Side-chain replacements in a minibinder against haloacid dehalogenase

The target is haloacid dehalogenase, with this sequence: MIASRITKAILVDAVHVFVRKDGSIDGQLHALLKQYPHRKILLTGADDVQMERFGLLKMPYEVFTLKHHPEKSDPAYYRKMLDHFALTSHDVVYFEHDAQAVVSARSVGIRTFHYDQDAKDLLALKEFLDMHFECESA

The starting minibinder has this sequence: SVAAIDREVRRLARRYRRFLRSGQSPAEGAALHRDAKRLVRQLEPLDPGRADRLERRLYRLGDLALEANGNPANIAEGLRFLRANFPEIAAED

Structure prediction before any mutation:
Amino acid sequence: MIASRITKAILVDAVHVFVRKDGSIDGQLHALLKQYPHRKILLTGADDVQMERFGLLKMPYEVFTLKHHPEKSDPAYYRKMLDHFALTSHDVVYFEHDAQAVVSARSVGIRTFHYDQDAKDLLALKEFLDMHFECESA
Amino acid sequence: SVAAIDREVRRLARRYRRFLRSGQSPAEGAALHRDAKRLVRQLEPLDPGRADRLERRLYRLGDLALEANGNPANIAEGLRFLRANFPEIAAED
Repeated sequence: MIASRITKAILVDAVHVFVRKDGSIDGQLHALLKQYPHRKILLTGADDVQMERFGLLKMPYEVFTLKHHPEKSDPAYYRKMLDHFALTSHDVVYFEHDAQAVVSARSVGIRTFHYDQDAKDLLALKEFLDMHFECESA
Repeated sequence: SVAAIDREVRRLARRYRRFLRSGQSPAEGAALHRDAKRLVRQLEPLDPGRADRLERRLYRLGDLALEANGNPANIAEGLRFLRANFPEIAAED
């Protein structure tokens, strides 16, 4: 066993993952996330208009955005996000549907699962989360 | 306008085609993705249904472009997808 840092937060992609464009929450994913005690933070690029349109002002978790400046495809998005929350890349795990955003997050060291918005493979997601948390359990 | 955005979509599709036929540089791939997202965002308030359909086409194209990375089978799949889903530039071949 390699000693690892205790994960402080689960980063969650917003639109197409946690929430649909009509603002409805994916109930099964939300139920899965409730099984973990970790802080949950929704990551989006949404500007003010999109925040209202996609229902992101009424989420059960904190929402972070840089309003497309920069986009998630730019690693600076994730560096600024980590600074904002006073976290390091080793403090978090993440899942995201956009392949460019996945590459971006991984480039700054964030353990990231590519969650296919159509397949919605919650078992694979659970395995990813549990795998990273096993080294943390007593 | 919708017509201006449609012209930009055609230009973007041509850039994706060139990208798939060349070196698939990560920097160009990222630029294409940023431009794709911007066009969808611009179309959203004008025609949400059209924007959703465009987004799904560009999302899939972006995934294929990212997976191409010098892999001949993946490059070919990306080009097939482009021909099938952006027929207006397919006629240019």

All structures and binding outcomes here are computed predictions, with no experimental measurement behind them.

The first design changes the starting binder's histidine 33 to isoleucine and lysine 37 to glutamine, both in helix 2. His33 hydrogen bonds to target Asp98 and rests against target Gln100, while Lys37 forms a salt bridge with the same aspartate. The pair is predicted to make binding far worse, and no reliable bound arrangement emerges. Taking both polar partners from Asp98 is a likely cause, though neither replacement is tested alone.

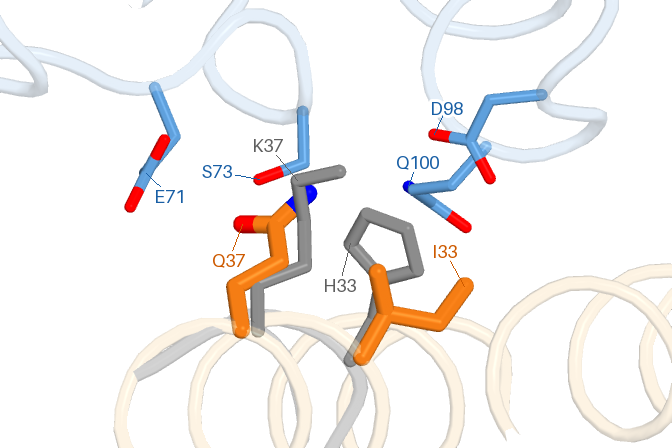
Binder histidine 33 to isoleucine and lysine 37 to glutamine, with old side chains gray, new ones orange, and target Glu71, Ser73, Asp98 and Gln100 blue. In every panel, a dashed line is a polar contact in that particular model; the text goes by what most predictions agree on, which may be fewer bonds.

The starting binder remains the current lead, and the next design changes its arginine 34 to glutamine and proline 45 to glutamine. In helix 2, Arg34 grazes target Glu71 and Ser73, and Pro45 grazes target Arg53. In the prediction, these replacements appear to compromise binding. The glutamines keep the same faint contacts, which leaves the loss unexplained, although removing a positive charge near Glu71 may contribute.

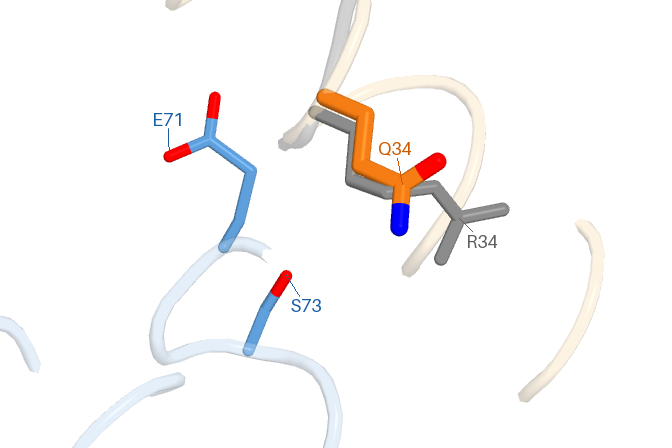
Binder arginine 34 to glutamine, with target Glu71 and Ser73.

Changing alanine 30 to phenylalanine enlarges a helix 2 residue that only just reaches target Gln100. The computed effect on binding, judged against the current lead, is a reduction. The ring settles against Gln100, but binder Glu44 loses its hydrogen bond to target Gln50. A rigid, nonpolar ring may be a poor match for this polar patch.

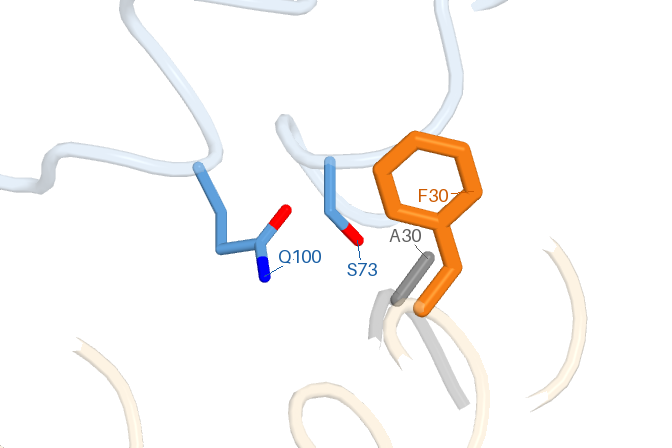
Binder alanine 30 to phenylalanine, with target Ser73 and Gln100.

Another design combines alanine 30 to histidine with aspartate 63 to methionine in helix 3. The original residues lightly touch target Gln100 and Ala99, respectively. Relative to the current lead, this is predicted to be a far poorer binder. It cannot be placed on the target with confidence, so there are no contacts to show which replacement does the damage.

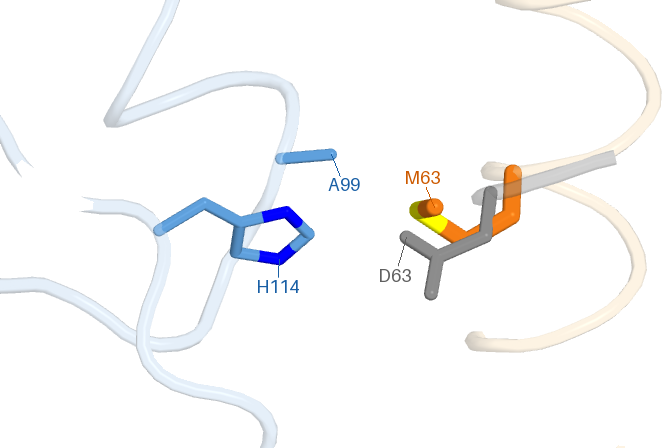
Binder aspartate 63 to methionine, with target Ala99 and His114.

A lone replacement, alanine 30 to glutamine, again alters the small side chain beside target Gln100. The design is expected to bind about as well as the current lead and is not carried forward. Gln30 brushes target Ser73, Asp74 and Gln100, suggesting that a flexible polar chain fits here without adding much.

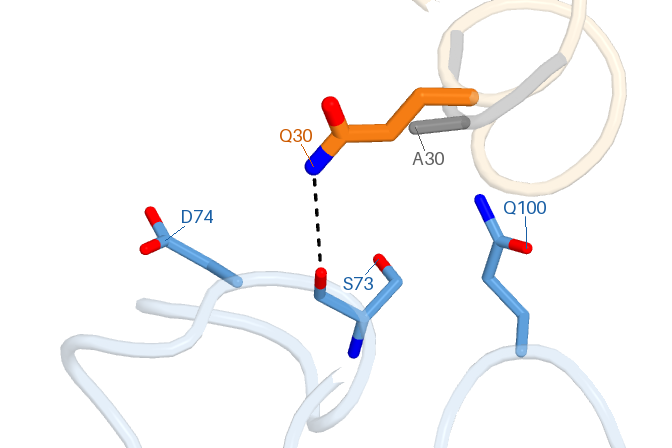
Binder alanine 30 to glutamine, with target Ser73, Asp74 and Gln100.

In helix 3, leucine 66 to serine shortens a side chain that lies against target Ala99 and Gln100. As modelled, the replacement appears to weaken binding. Ser66 scarcely reaches either residue, so the likely cost is the nonpolar packing that leucine supplies.

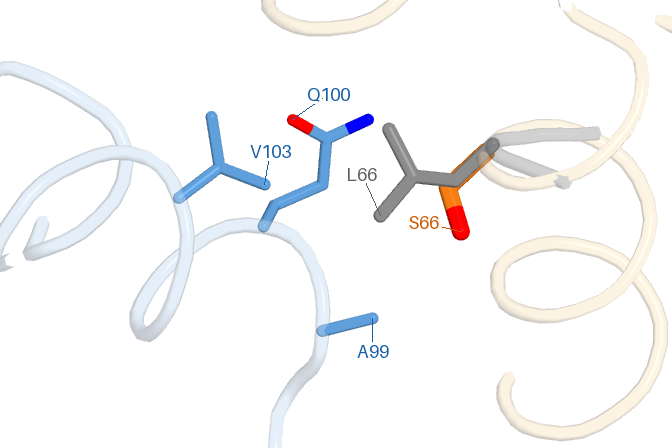
Binder leucine 66 to serine, with target Ala99, Gln100 and Val103.

The next design changes glutamate 44 to serine in helix 2 and glutamate 55 to aspartate in helix 3. Glu44 forms salt bridges with target Lys21 and Arg53 and a hydrogen bond with target Gln50. Glu55 also pairs with Lys21, and it both hydrogen bonds to and leans on target His16. The predicted effect on binding is a large reduction, with no dependable model of the complex. Serine removes a charge and aspartate shortens the reach of another, which together probably disrupt the acidic cluster around Lys21.

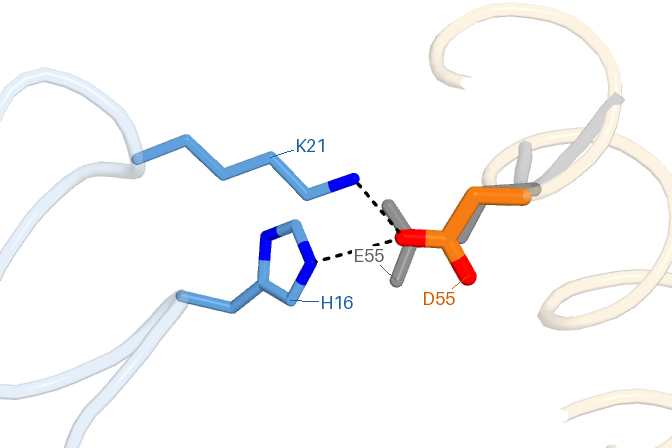
Binder glutamate 55 to aspartate, with target His16 and Lys21.

Leucine 66 to tryptophan puts a double ring where the binder meets target Ala99 and Gln100. Compared with the current lead, the result is a far poorer binder by prediction. No convincing bound position is found, perhaps because tryptophan is too broad and rigid to sit against this target helix.

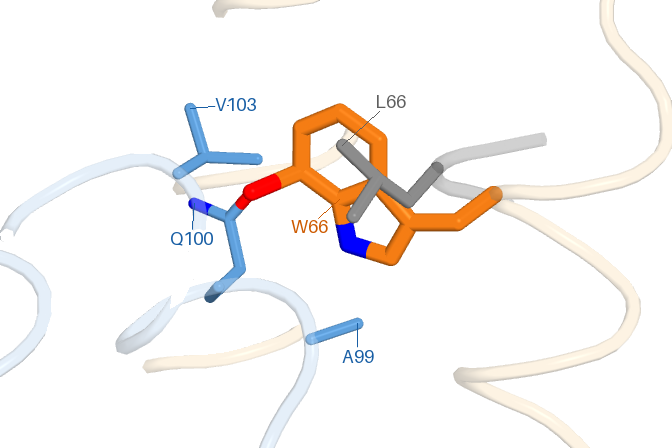
Binder leucine 66 to tryptophan, with target Ala99, Gln100 and Val103.

Alanine 30 to asparagine is next paired with tyrosine 59 to valine. Ala30 skims target Gln100, while Tyr59, in helix 3, lies against target His97 and hydrogen bonds to its backbone. The pair is computed to make the design bind worse. Asn30 makes only glancing contact with target Ser73 and Gln100, and Val59 gives up His97 for a faint touch on target Gln117. Valine's short reach and lack of a polar group plausibly matter, but asparagine may share the blame.

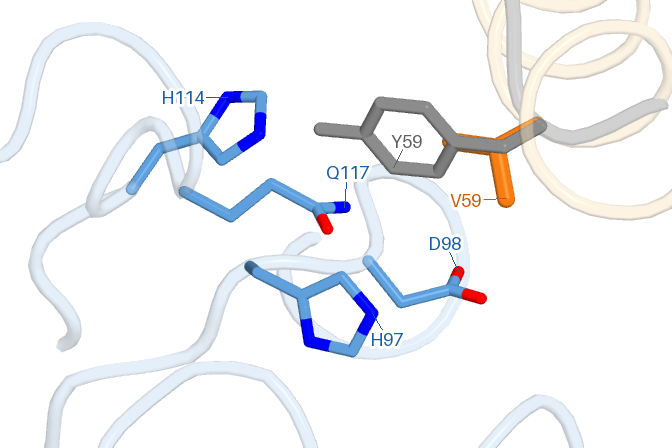
Binder tyrosine 59 to valine, with target His97, Asp98, His114 and Gln117.

Another design changes alanine 30 to serine, at the edge of target Gln100, and leucine 66 to phenylalanine, against target Ala99 and Gln100. In the calculation, these replacements appear to compromise binding severely. Ser30 stays marginal, while Phe66 keeps leucine's partners and adds target Val103, so the contacts do not explain the drop. Taken with the tryptophan result, it hints that position 66 tolerates aromatic rings poorly, though phenylalanine is not tested alone.

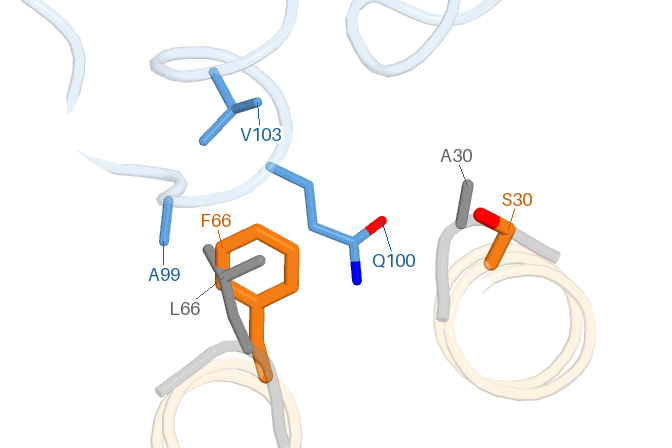
Binder leucine 66 to phenylalanine and alanine 30 to serine, with target Ala99, Gln100 and Val103.

Glycine 29 to leucine and alanine 30 to arginine alter neighbours in helix 2 that each have minimal contact with target Gln100. The predicted effect on binding is an improvement, and this design becomes the current lead. Leu29 nestles against Gln100, and Arg30 brushes target Ser73 and Asp74. Binder His33 gains packing and a hydrogen bond with Ser73, and binder Tyr59 gains a hydrogen bond to target His97. Meanwhile, binder Glu44 loses its hydrogen bond to target Gln50, and binder Leu66 its packing against Gln100. Leucine may add buried surface and steady the helix, while arginine may complement Asp74, but their contributions cannot be separated.

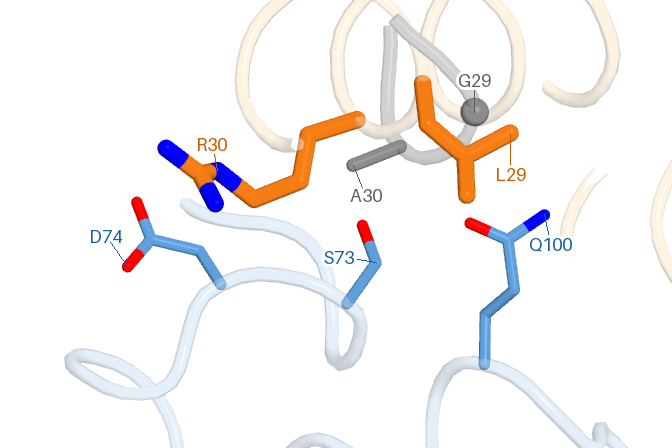
Binder glycine 29 to leucine and alanine 30 to arginine, with target Ser73, Asp74 and Gln100.

On this new background, tyrosine 59 to glutamate replaces the ring that rests on and hydrogen bonds to target His97. Relative to the current lead, the design is modelled as a better binder, and the replacement is kept. Glu59 hydrogen bonds to target His97 and Gln117, and binder Leu66 regains its packing against target Gln100. These gains apparently outweigh the lost ring and the repulsion expected from nearby target Asp98.

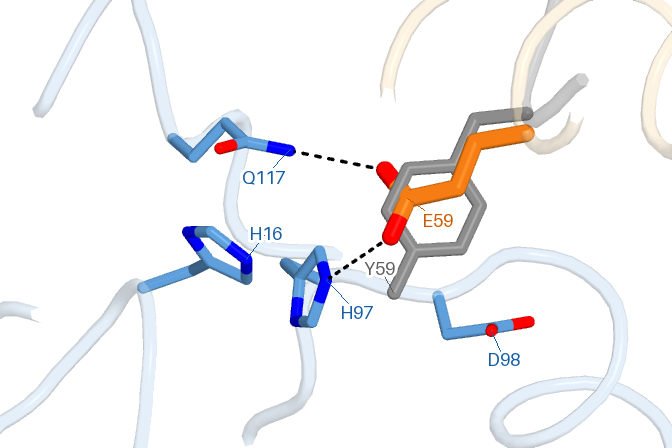
Binder tyrosine 59 to glutamate, with target His16, His97, Asp98 and Gln117.

Aspartate 63 to glutamate lengthens a helix 3 side chain that hardly reaches target Ala99. The replacement is predicted to make the design bind better, and it joins the current lead. Glu63 now sits against Ala99. Since the charge is unchanged, the benefit probably comes from the extra methylene's reach, perhaps helped by glutamate's greater preference for helices.

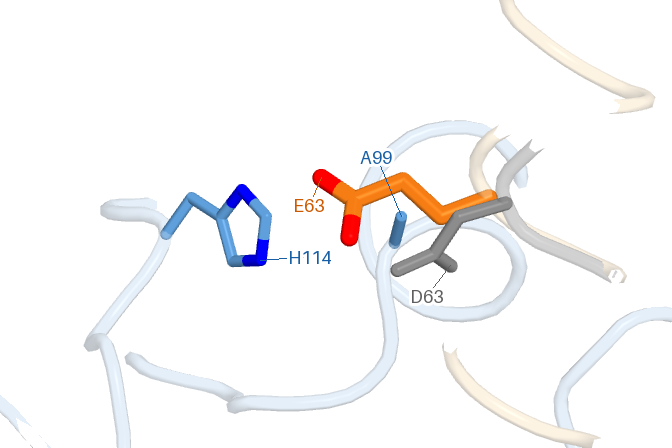
Binder aspartate 63 to glutamate, with target Ala99 and His114.

Leucine 66 to methionine changes a residue that by now lies against target Ala99, Gln100 and Val103. For computed binding, the replacement appears about neutral, and leucine stays. Met66 covers the same patch, consistent with a site that accepts a medium-sized nonpolar chain whether or not it is branched.

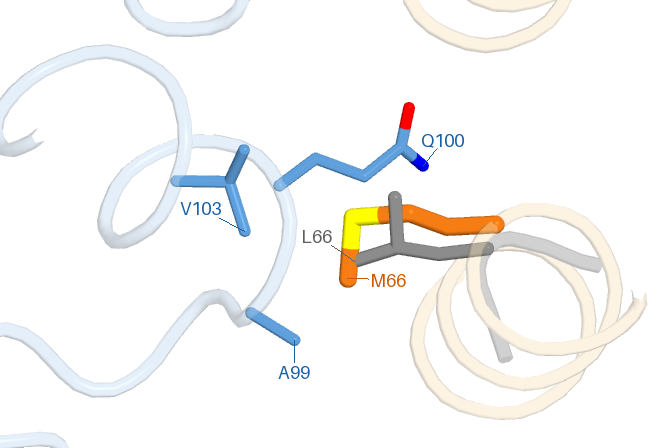
Binder leucine 66 to methionine, with target Ala99, Gln100 and Val103.

Glutamate 44 to tyrosine alters a helix 2 residue that, in the current lead, forms a salt bridge with target Lys21 and rests against target Phe54. The expected effect on binding is a reduction. Tyr44 lies against target Arg53 and Phe54, but the salt bridge is gone, and binder Glu55 loses its packing with target His16. Aromatic contact seems not to repay the loss of charge pairing.

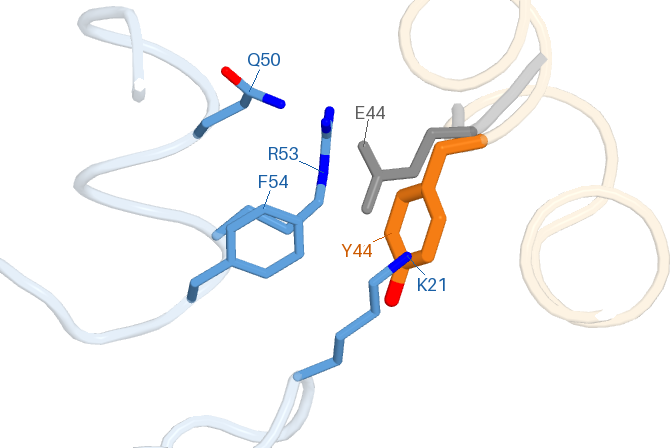
Binder glutamate 44 to tyrosine, with target Lys21, Gln50, Arg53 and Phe54.

A further design changes glutamate 59 to alanine and glutamate 63 to leucine. Glu59 hydrogen bonds to target His97 and Gln117, close to target Asp98, and Glu63 rests on target Ala99. Against the current lead, this is predicted to be a poorer binder. Ala59 has no consistent contact, and Leu63 only grazes Ala99. Binder His33 gains packing against Asp98, while binder Leu66 loses it against target Gln100. The missing hydrogen bonds and looser packing probably cost more than relieving the repulsion saves, though neither replacement is isolated.

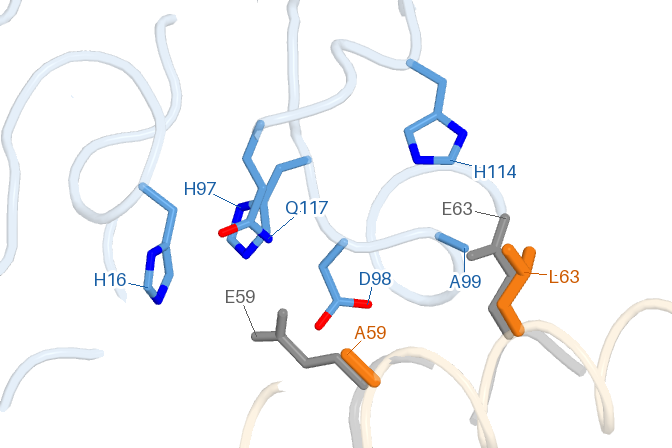
Binder glutamate 59 to alanine and glutamate 63 to leucine, with target His16, His97, Asp98, Ala99, His114 and Gln117.

The best design overall carries glycine 29 to leucine, alanine 30 to arginine, tyrosine 59 to glutamate and aspartate 63 to glutamate. It is predicted to bind far better than the starting binder, with a confidently modelled interface. Its sequence is: SVAAIDREVRRLARRYRRFLRSGQSPAELRALHRDAKRLVRQLEPLDPGRADRLERRLERLGELALEANGNPANIAEGLRFLRANFPEIAAED

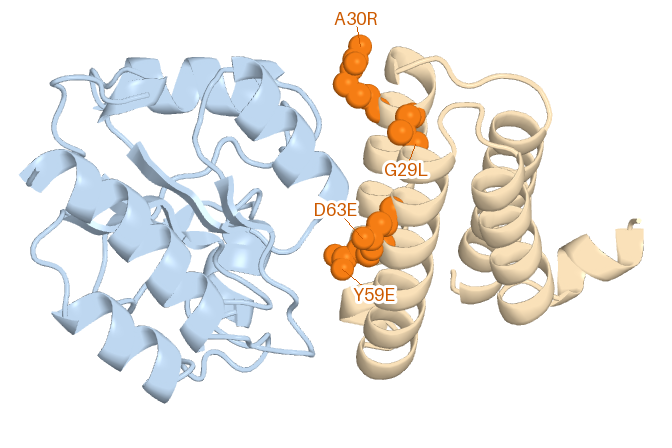
The whole final complex, with the target pale blue, the binder pale orange and the side chains that differ from the start as orange spheres.

The predictions favor a largely polar interface with matched charges. On binder helix 2, they favor keeping His33 for hydrogen bonds to target Ser73 and Asp98, Lys37 for its salt bridge to Asp98, and Arg34 beside target Glu71. Acidic binder residues Glu44, Asp52 and Glu55 surround target Lys21, with Glu55 also engaging target His16. Binder Arg41 meets target Gln50, His68 and Glu71, and binder Arg56 meets target Gln117 and Asp118. These two arginines and Asp52 are never varied, so their value is inferred from contacts alone.

On binder helix 3, the predictions favor glutamate at 59, bonding to target His97 and Gln117, glutamate at 63, reaching target Ala99, and leucine or methionine at 66, against target Ala99, Gln100 and Val103. Binder Leu29 and Arg30 are favored as a pair, resting in the best design on target Gln100 and Ser73, respectively.

The predictions disfavor phenylalanine at binder position 30, tyrosine at 44, and serine, tryptophan and probably phenylalanine at 66. The paired replacements also caution against small nonpolar residues at 59 and against stripping the partners of target Asp98 or Lys21. Added aromatic contact brings no predicted gain in any design that tries it.